# Mutating a minibinder against a DUF3168 domain-containing protein

The target is a DUF3168 domain-containing protein from Hyphomicrobiales.

Target sequence: MRACSKSRPAKPYLVERHARKGGPIMTSAAAELQRAIHATLTGAEDVVRLLGGPHVHDMAPERARYPYVTIGRTSVYDWSTSDDAGTEHLVTLHAWSQARGKAECQAVLEAAGKALEGFSPDLEGHRVVGFFREFAEVNYDPEMQLQHGLMRFRALVEEQAETV

Starting binder sequence: DEVDELRDLRRKIIRALFKRFKETGDKIFENGAIHLTAADRSPSFSKEVFYGAAVEVMGEAKPLRELILEVAAKNNPRAYEMLKRLAQ

Structure prediction before any mutation:
Amino acid sequence: MRACSKSRPAKPYLVERHARKGGPIMTSAAAELQRAIHATLTGAEDVVRLLGGPHVHDMAPERARYPYVTIGRTSVYDWSTSDDAGTEHLVTLHAWSQARGKAECQAVLEAAGKALEGFSPDLEGHRVVGFFREFAEVNYDPEMQLQHGLMRFRALVEEQAETV
Amino acid sequence: DEVDELRDLRRKIIRALFKRFKETGDKIFENGAIHLTAADRSPSFSKEVFYGAAVEVMGEAKPLRELILEVAAKNNPRAYEMLKRLAQ
């Protein structure tokens, strides 16, 4: 899968300390976030209609049916304050279309972005402070003869103390 | 270190802005939070980057100025005084 991005962060802060609350059996915020994004996209009528099915994947399928979306790798950075531990996640969505023009791919990205507006999933032990789109673009890949959509989101997540 | 304290304050301001957005639905709070988050990714964070971005957001609307000053007053009195001076 070829990524067509020219706007990556210049200095991504790699997460050196993944604080796992409750020990090794806790699902990480990144894994829960990815699952919630997948569920949101596959549950959105506009997204599913444009894709011709719930074609949202973690990895490019070997026998792709176009168009489809993949949830790319997530970069995770420390986003703690003096009061609370937290993480910052850069999540990338990729859309792939065989259409001759960019309209189908742009429509898929737009529907995905709309489906994720107000995204505030229930993540056990974590709270999504903010979730927003940073950019989106569509570029033609002449070697693969595909339109490639790229849309990146930033999620700010913090750990919550149990009060009950 | 003053820079670390301002980084801490910025994140607290971003949290407050997103919370107010969720409470009110008013996009000025989300836009302000996004503006401050983008400044966090500059090649180097500095006092000038923080104050510049914060003053720009404060200038967009009175409710933004009020919330930012409220968070600053609670968490970093020196930054509060500077923000008041810069925002007039």
């Amino acid at each position: 899968m070829r990524a067509c991005s020219k706007s990556r962060p210049a200095k991504p802060y790699l997460v050196e300390r993944h604080a796992r609350k409750g020990g090794p059996i806790m699902t990480s915020a990144a894994a829960e976030l990815q699952r919630a994004i997948h569920a949101t996209l596959t549950g959105a009528e506009d997204v599913v209609r444009l894709l011709g099915g719930p074609h949202v994947h973690d990895m490019a399928p070997e026998r792709a049916r176009y168009p489809y979306v993949t949830i790319g790798r997530t970069s995770v950075y420390d986003w703690s304050t003096s009061d609370d531990a937290g993480t910052e996640h850069l999540v990338t969505l990729h859309a792939w279309s065989q259409a001759r023009g960019k309209a189908e791919c742009q429509a898929v990205l737009e529907a995905a972005g709309k489906a994720l507006e107000g995204f505030s999933p229930d993540l056990e032990g974590h709270r999504v402070v903010g979730f927003f789109r940073e950019f989106a673009e569509v570029n033609y890949d002449p070697e693969m003869q595909l339109q490639h959509g790229l849309m990146r989101f930033r999620a700010l997540v913090e750990e919550q103390a149990e009060t009950v | 270190d003053e820079v670390d304290e301002l980084r801490d304050l910025r994140r607290k301001i971003i949290r407050a802005l997103f919370k107010r957005f969720k409470e009110t639905g008013d996009k000025i709070f989300e836009n302000g939070a996004i503006h401050l988050t983008a400044a966090d990714r500059s090649p180097s964070f500095s006092k000038e980057v923080f104050y510049g971005a914060a003053v720009e957001v404060m200038g967009e609307a009175k409710p933004l100025r009020e919330l930012i000053l409220e968070v600053a007053a609670k968490n970093n009195p020196r930054a509060y005084e500077m923000l008041k001076r810069l925002a007039q």

Every structure and binding effect described here is computed, and none has been measured.

## F18L, K22T and R41E

Think of these binder mutations as a predicted downgrade from the starting design, our first baseline. In helix 1, L18 loses the phenylalanine's contact with target F132 and L156, and T22 drops the hydrogen bonds to the backbone of target V128 and V129. In helix 2, R41E turns a salt bridge with target E134 into a meeting of negative charges. The pose shifts, and the baseline stays.

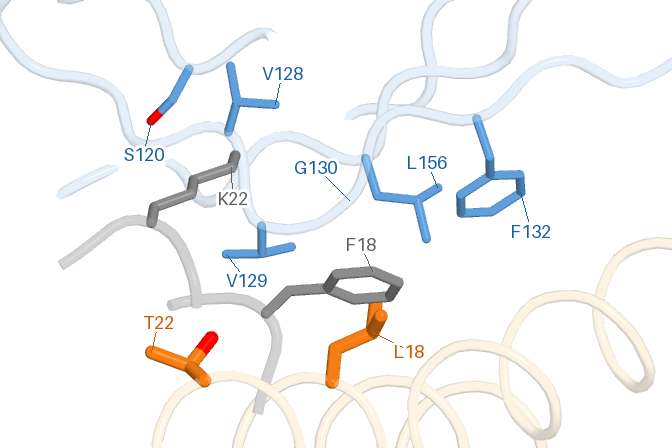
F18L and K22T near target V128, V129, F132 and L156, with old side chains gray, new ones orange and target residues blue. In every panel, a dashed line is a polar contact in that particular model; the text counts only contacts that most of the models share.

## R11Y and D40M

This pair is likely a wash for predicted binding. In helix 1, Y11 keeps contact with target W79 but gives up arginine's links to D78, S80 and T81. Position 40, in helix 2, makes no lasting contact either way. An aromatic ring against tryptophan may offset the losses. Neither mutation is kept.

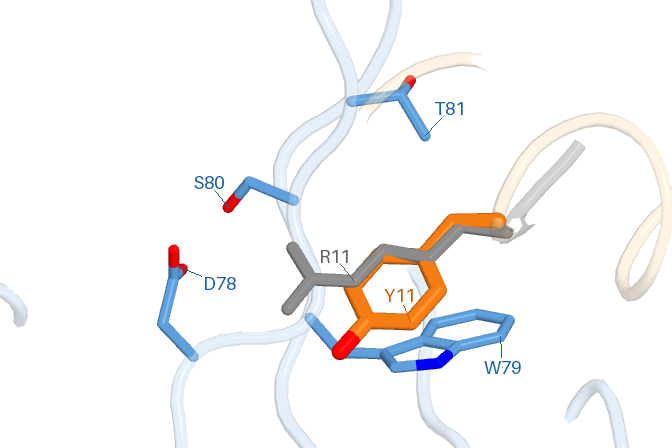
R11Y beside target D78, W79, S80 and T81.

## K12S and P43S

Annotation for this pair: predicted to be strongly affinity-reducing. K12, in helix 1, lies against target T81, hydrogen-bonds to S82 and forms a salt bridge with D83. Short, uncharged serine does none of this, and binder R11 also loses its bridge to target D78. Loop position 43 makes no steady contact, though replacing its proline could affect the fold.

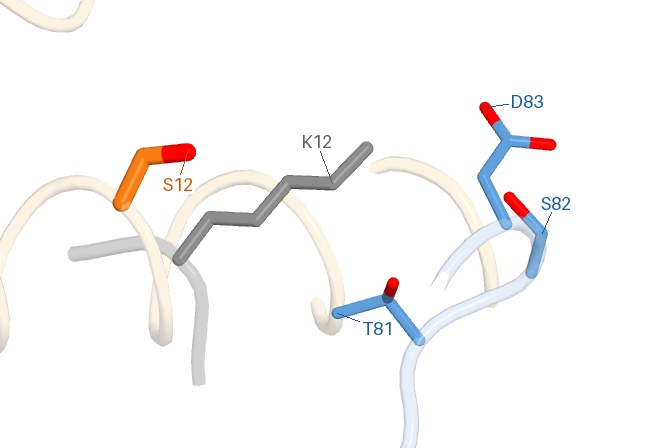
K12S beside target T81, S82 and D83.

## N31K and V57I

The computed verdict on N31K with V57I is a gain. Neither position, in helices 2 and 3 respectively, holds a contact with the target. Binder R15 gains a hydrogen bond to the backbone of target W79 but loses contact with E158, and binder R11 loses its bridge to target D78. These contacts do not clearly explain the gain. The variant becomes the baseline.

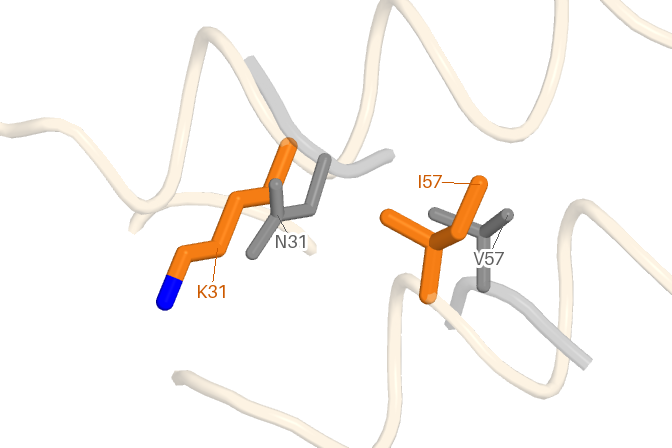
N31K and V57I, with no target residue close enough to draw.

## D8S, R15Y and R41E

Think of this trio as a large predicted downgrade. The model cannot place the variant reliably, so we can read only what was removed. In helix 1, D8 hydrogen-bonded to target S82, while R15 bridged to target D84 and lay along W79, T81 and V129. Serine is shorter than aspartate and tyrosine lacks arginine's charge, but R41E may share the blame.

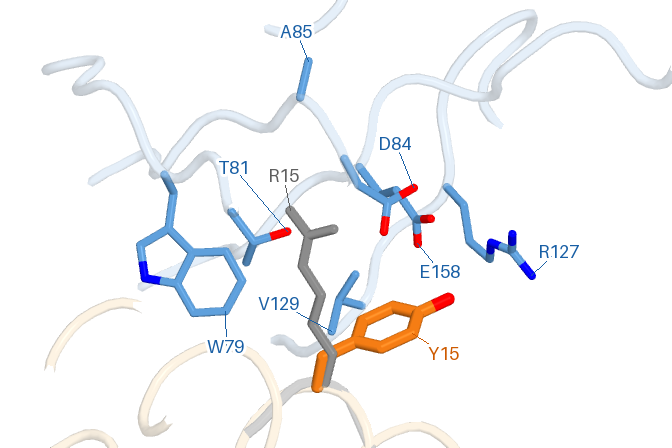
R15Y laid onto the baseline's pose, near target W79, T81, D84 and V129.

## D8V, F18L and K22R

This variant is likely a major setback for predicted binding. V8 touches target T81, but its hydrocarbon side chain cannot hydrogen-bond to S82. L18 loses target G130 and L156. R22 gives up the bond to the backbone of target V128 and brings its positive charge near R127. New contacts from binder R11 and R15 apparently cannot compensate.

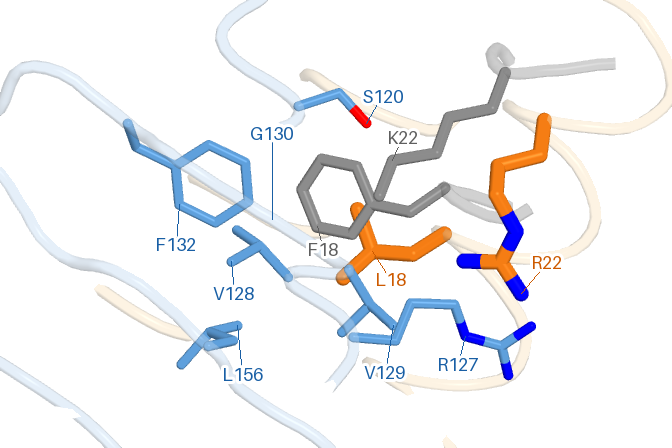
F18L and K22R near target R127, V128, V129, F132 and L156.

## I14A and E30D

Annotation for this pair: expected to reduce affinity sharply. A14, in helix 1, still touches target W79, position 30 in helix 2 remains out of contact, and binder R11 even regains its bridge to target D78. The contacts alone do not explain the loss. Alanine may cover too little of the tryptophan, or aspartate may weaken its helix.

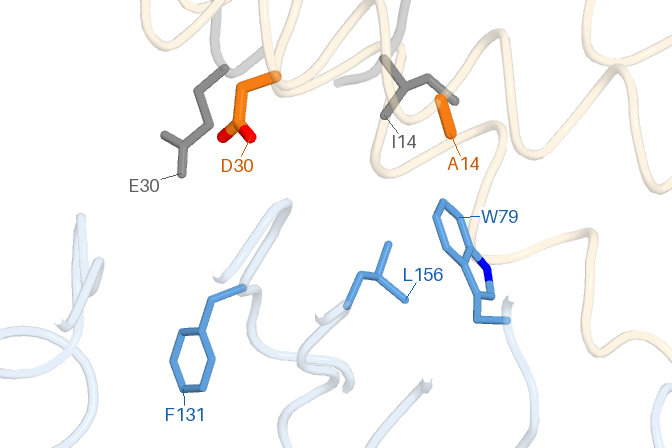
I14A and E30D, with target W79, F131 and L156.

## D8Y and F18H

The computed verdict here is a heavy loss, and the binder's placement becomes uncertain. Bulky tyrosine replaces the small aspartate that bonded to target S82. Histidine keeps a ring at position 18, but a more polar one, probably less suited to the largely hydrophobic patch of target V129, G130, F132 and L156.

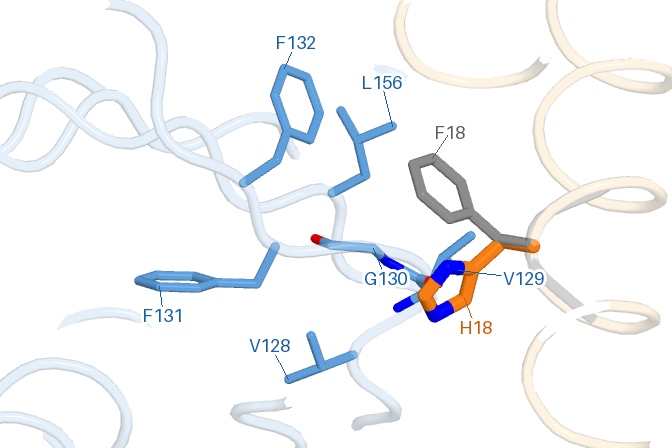
F18H laid onto the baseline's pose, near target V129, G130, F132 and L156.

## K22N and R41K

Think of this pair as a predicted downgrade. N22 only grazes target V129 and loses the bond to the V128 backbone, presumably because asparagine lacks lysine's reach. K41 sheds arginine's close approach to the like-charged target R154, but finds no partner of its own.

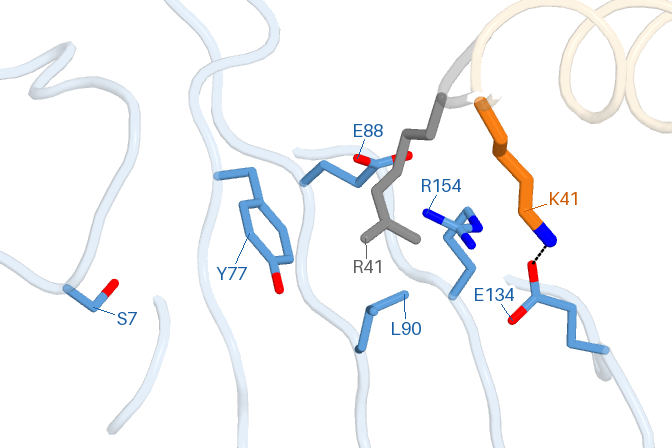
R41K near target E88, E134 and R154.

## R11S, I34G and T37F

These mutations are likely a severe setback for predicted binding. S11 keeps target W79 but loses the bond to the S80 backbone. In helix 2, G34 loses target F132, and glycine tends to loosen helices. F37 broadens threonine's contact with target F132 to include E88, R154 and L156, though any benefit is hidden by the overall loss.

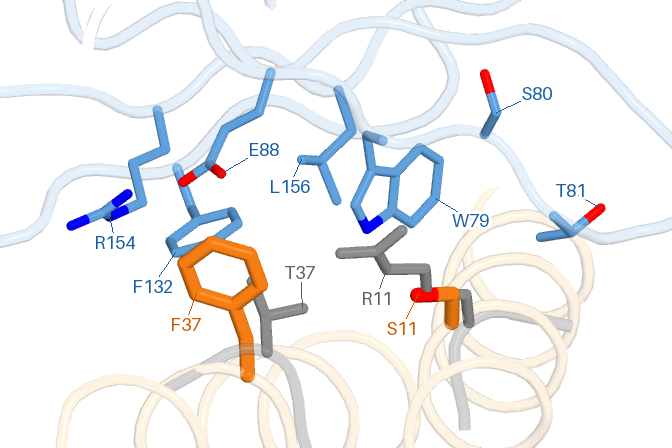
T37F and R11S, with target W79, S80, E88, F132, R154 and L156.

## F18I, K22R and R41N

Annotation for this trio: predicted to lower affinity greatly. I18 loses target G130 and L156. R22 bonds to the backbone of target V128 and V129 but sits near the positive R127, and N41 only brushes target E88. The pose shifts, and binder R15 loses its backbone bond to target W79. Again, the loss of the ring at 18 is a suspect.

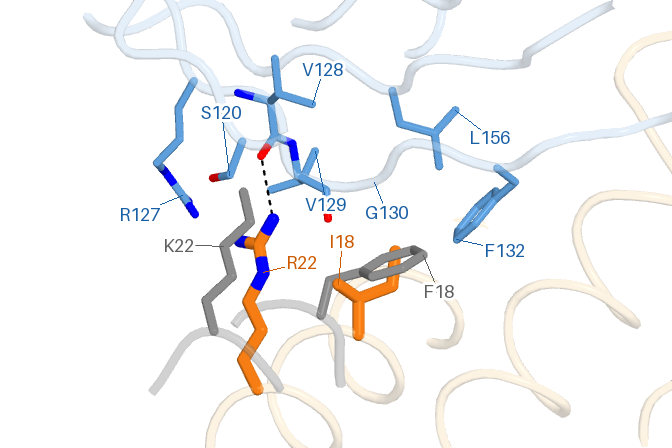
F18I and K22R near target R127, V128, V129, F132 and L156.

## R11L and D40I

The computed verdict is a large loss. L11 rests against target W79 and T81 but cannot hydrogen-bond to the S80 backbone, and I40 finds no partner. Y11 also lost that bond without an overall penalty, on the earlier baseline, so the bond is an incomplete explanation. Leucine may suit the tryptophan less well, or I40 may carry its own cost.

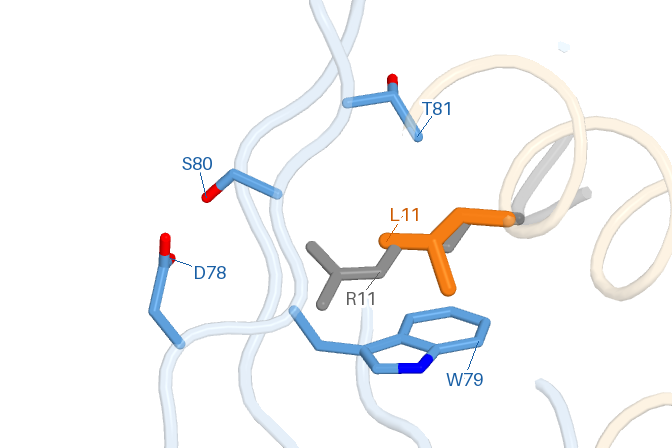
R11L beside target D78, W79, S80 and T81.

## R11H, K12P and I34L

Think of this variant as a steep predicted downgrade, with no dependable binding arrangement. Proline at 12 removes the charge that paired with target D83 and probably distorts helix 1. Its effect cannot be separated from those of the shorter H11, at the position that met target W79, or L34, at the one that met F132.

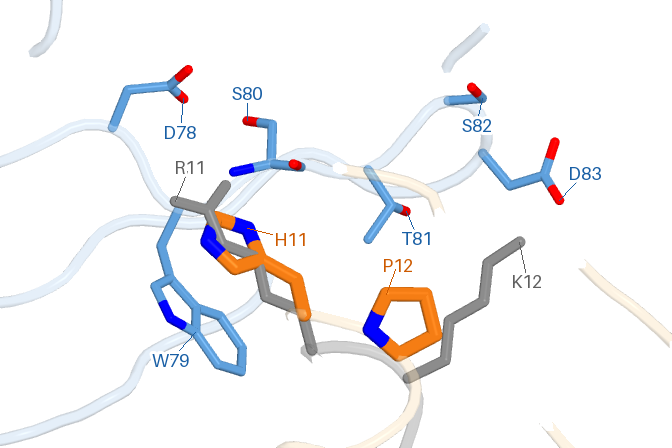
R11H and K12P near target W79, S80, S82 and D83.

## R15P and I34F

This pair is likely a major setback for predicted binding. P15 still touches target W79 and V129, but loses the D84 salt bridge and the W79 backbone bond, and may kink helix 1. Binder K22 also lets go of target V128. F34 adds target E134 to its F132 contact, which apparently is not enough.

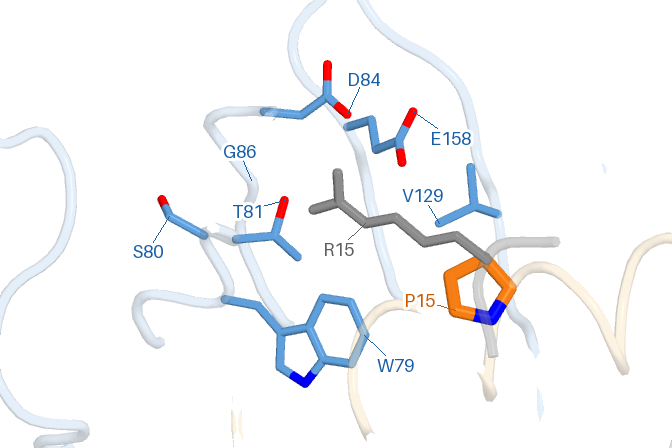
R15P near target W79, T81, D84 and V129.

## K12R and R15Y

Annotation for this pair: expected to be strongly affinity-reducing. No trustworthy pose emerges. R12 preserves the positive charge that faced target D83, whereas Y15 removes the one that paired with D84. That makes R15Y the likelier cause, although it is never tested alone.

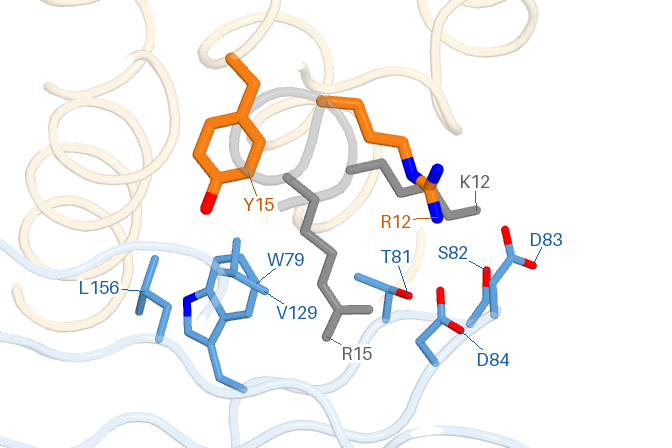
R15Y and K12R laid onto the baseline's pose, near target W79, S82, D83 and D84.

## K12E and K22R

The computed verdict is a steep loss. E12 loses target T81, S82 and D83, plausibly because the acidic loop repels it. Nearby, binder R11 loses its bond to target S80, and binder R15 its bridge to target D84. R22 merely moves its backbone bond from target V128 to V129, so the charge reversal looks the more damaging change.

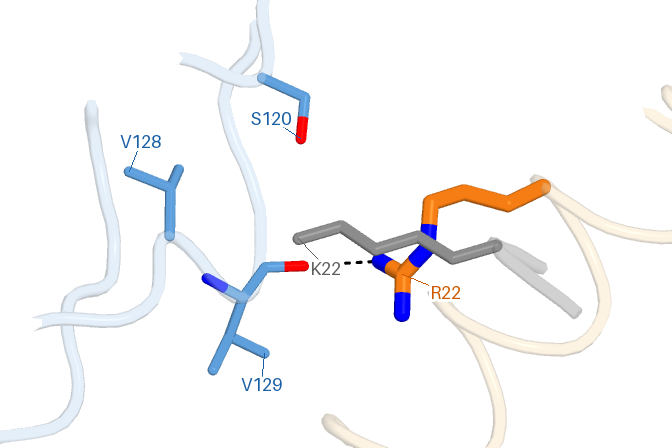
K22R near target S120, V128 and V129.

## I14M and N75D

Think of this pair as a predicted downgrade. M14 still meets target W79, though flexible methionine may fit less snugly than branched isoleucine. In helix 4, N75 only skimmed target D83, and D75 makes no contact, perhaps because the like charges repel. Neither explanation is certain.

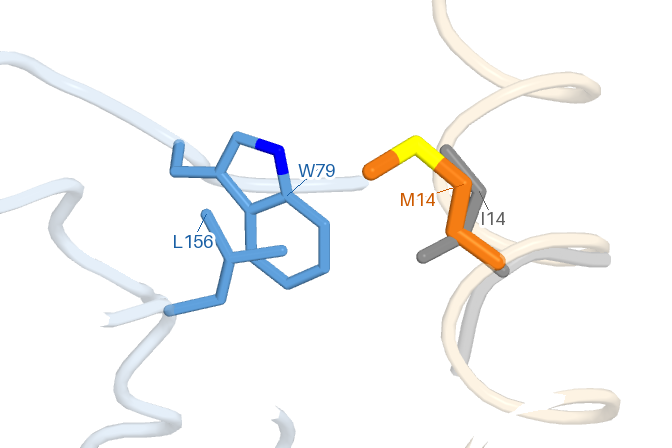
I14M near target W79 and L156.

## R10A, T37H and D40E

This trio is likely an improvement in predicted binding. H37 keeps target F132, adds L156 and hydrogen-bonds to E88, suggesting that a polar ring suits this mixed surface. E40, one carbon longer than aspartate, reaches a hydrogen bond with target W79. Position 10, in helix 1, makes no steady contact either way. No mutation can be credited alone, and all three are kept.

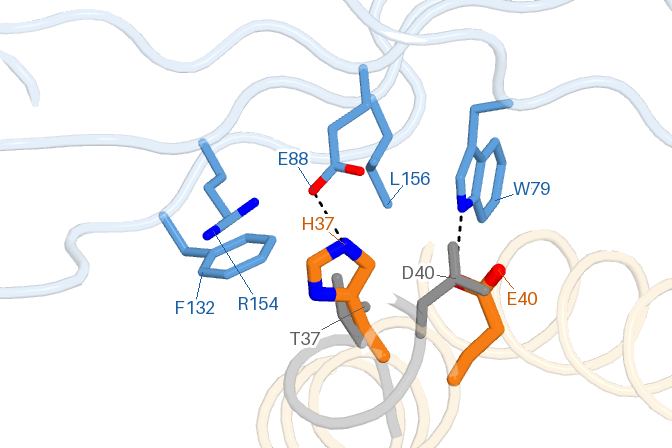
T37H and D40E near target W79, E88, F132, R154 and L156.

## The resulting design

The best design carries R10A, N31K, T37H, D40E and V57I. It is predicted to bind far better than the starting design, and its interface is modelled with confidence.

Final binder sequence: DEVDELRDLARKIIRALFKRFKETGDKIFEKGAIHLHAAERSPSFSKEVFYGAAVEIMGEAKPLRELILEVAAKNNPRAYEMLKRLAQ

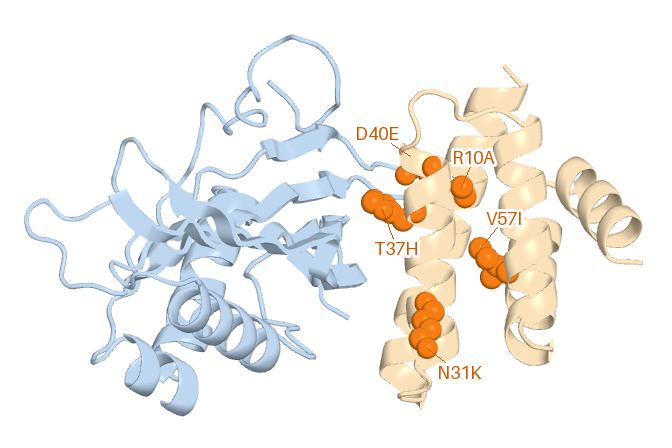
The final complex, with the target pale blue, the binder pale orange and side chains that differ from the start as orange spheres.

## What this target wants from a binder

Every variant combines mutations, so these preferences are inferences. Along the target loop from W79 to D84, the predictions favor a polar, mostly positive face on binder helix 1. D8 hydrogen-bonds to target S82, and long basic side chains at 11, 12 and 15 pair with target D78, D83, and D84 plus E158, respectively. Tyrosine may be tolerated at 11.

The predictions also favor hydrophobic cover: isoleucine at 14 against target W79, phenylalanine at 18 across target V129, G130, F132 and L156, and isoleucine at 34 against target F132. Lysine at 22 reaches the backbone of target V128 and V129.

On helix 2, they favor a ring that can hydrogen-bond to target E88 at 37, and glutamate at 40 to reach target W79. Arginine at 41 bridges to target E134 despite the nearby R154. Keep K31 and I57 too, although their role is unexplained.

The predictions argue against proline in helix 1, glycine at 34, acidic residues at 12 or 41, aliphatic or polar replacements for F18, and giving up the aspartate at 8 or the arginine at 15.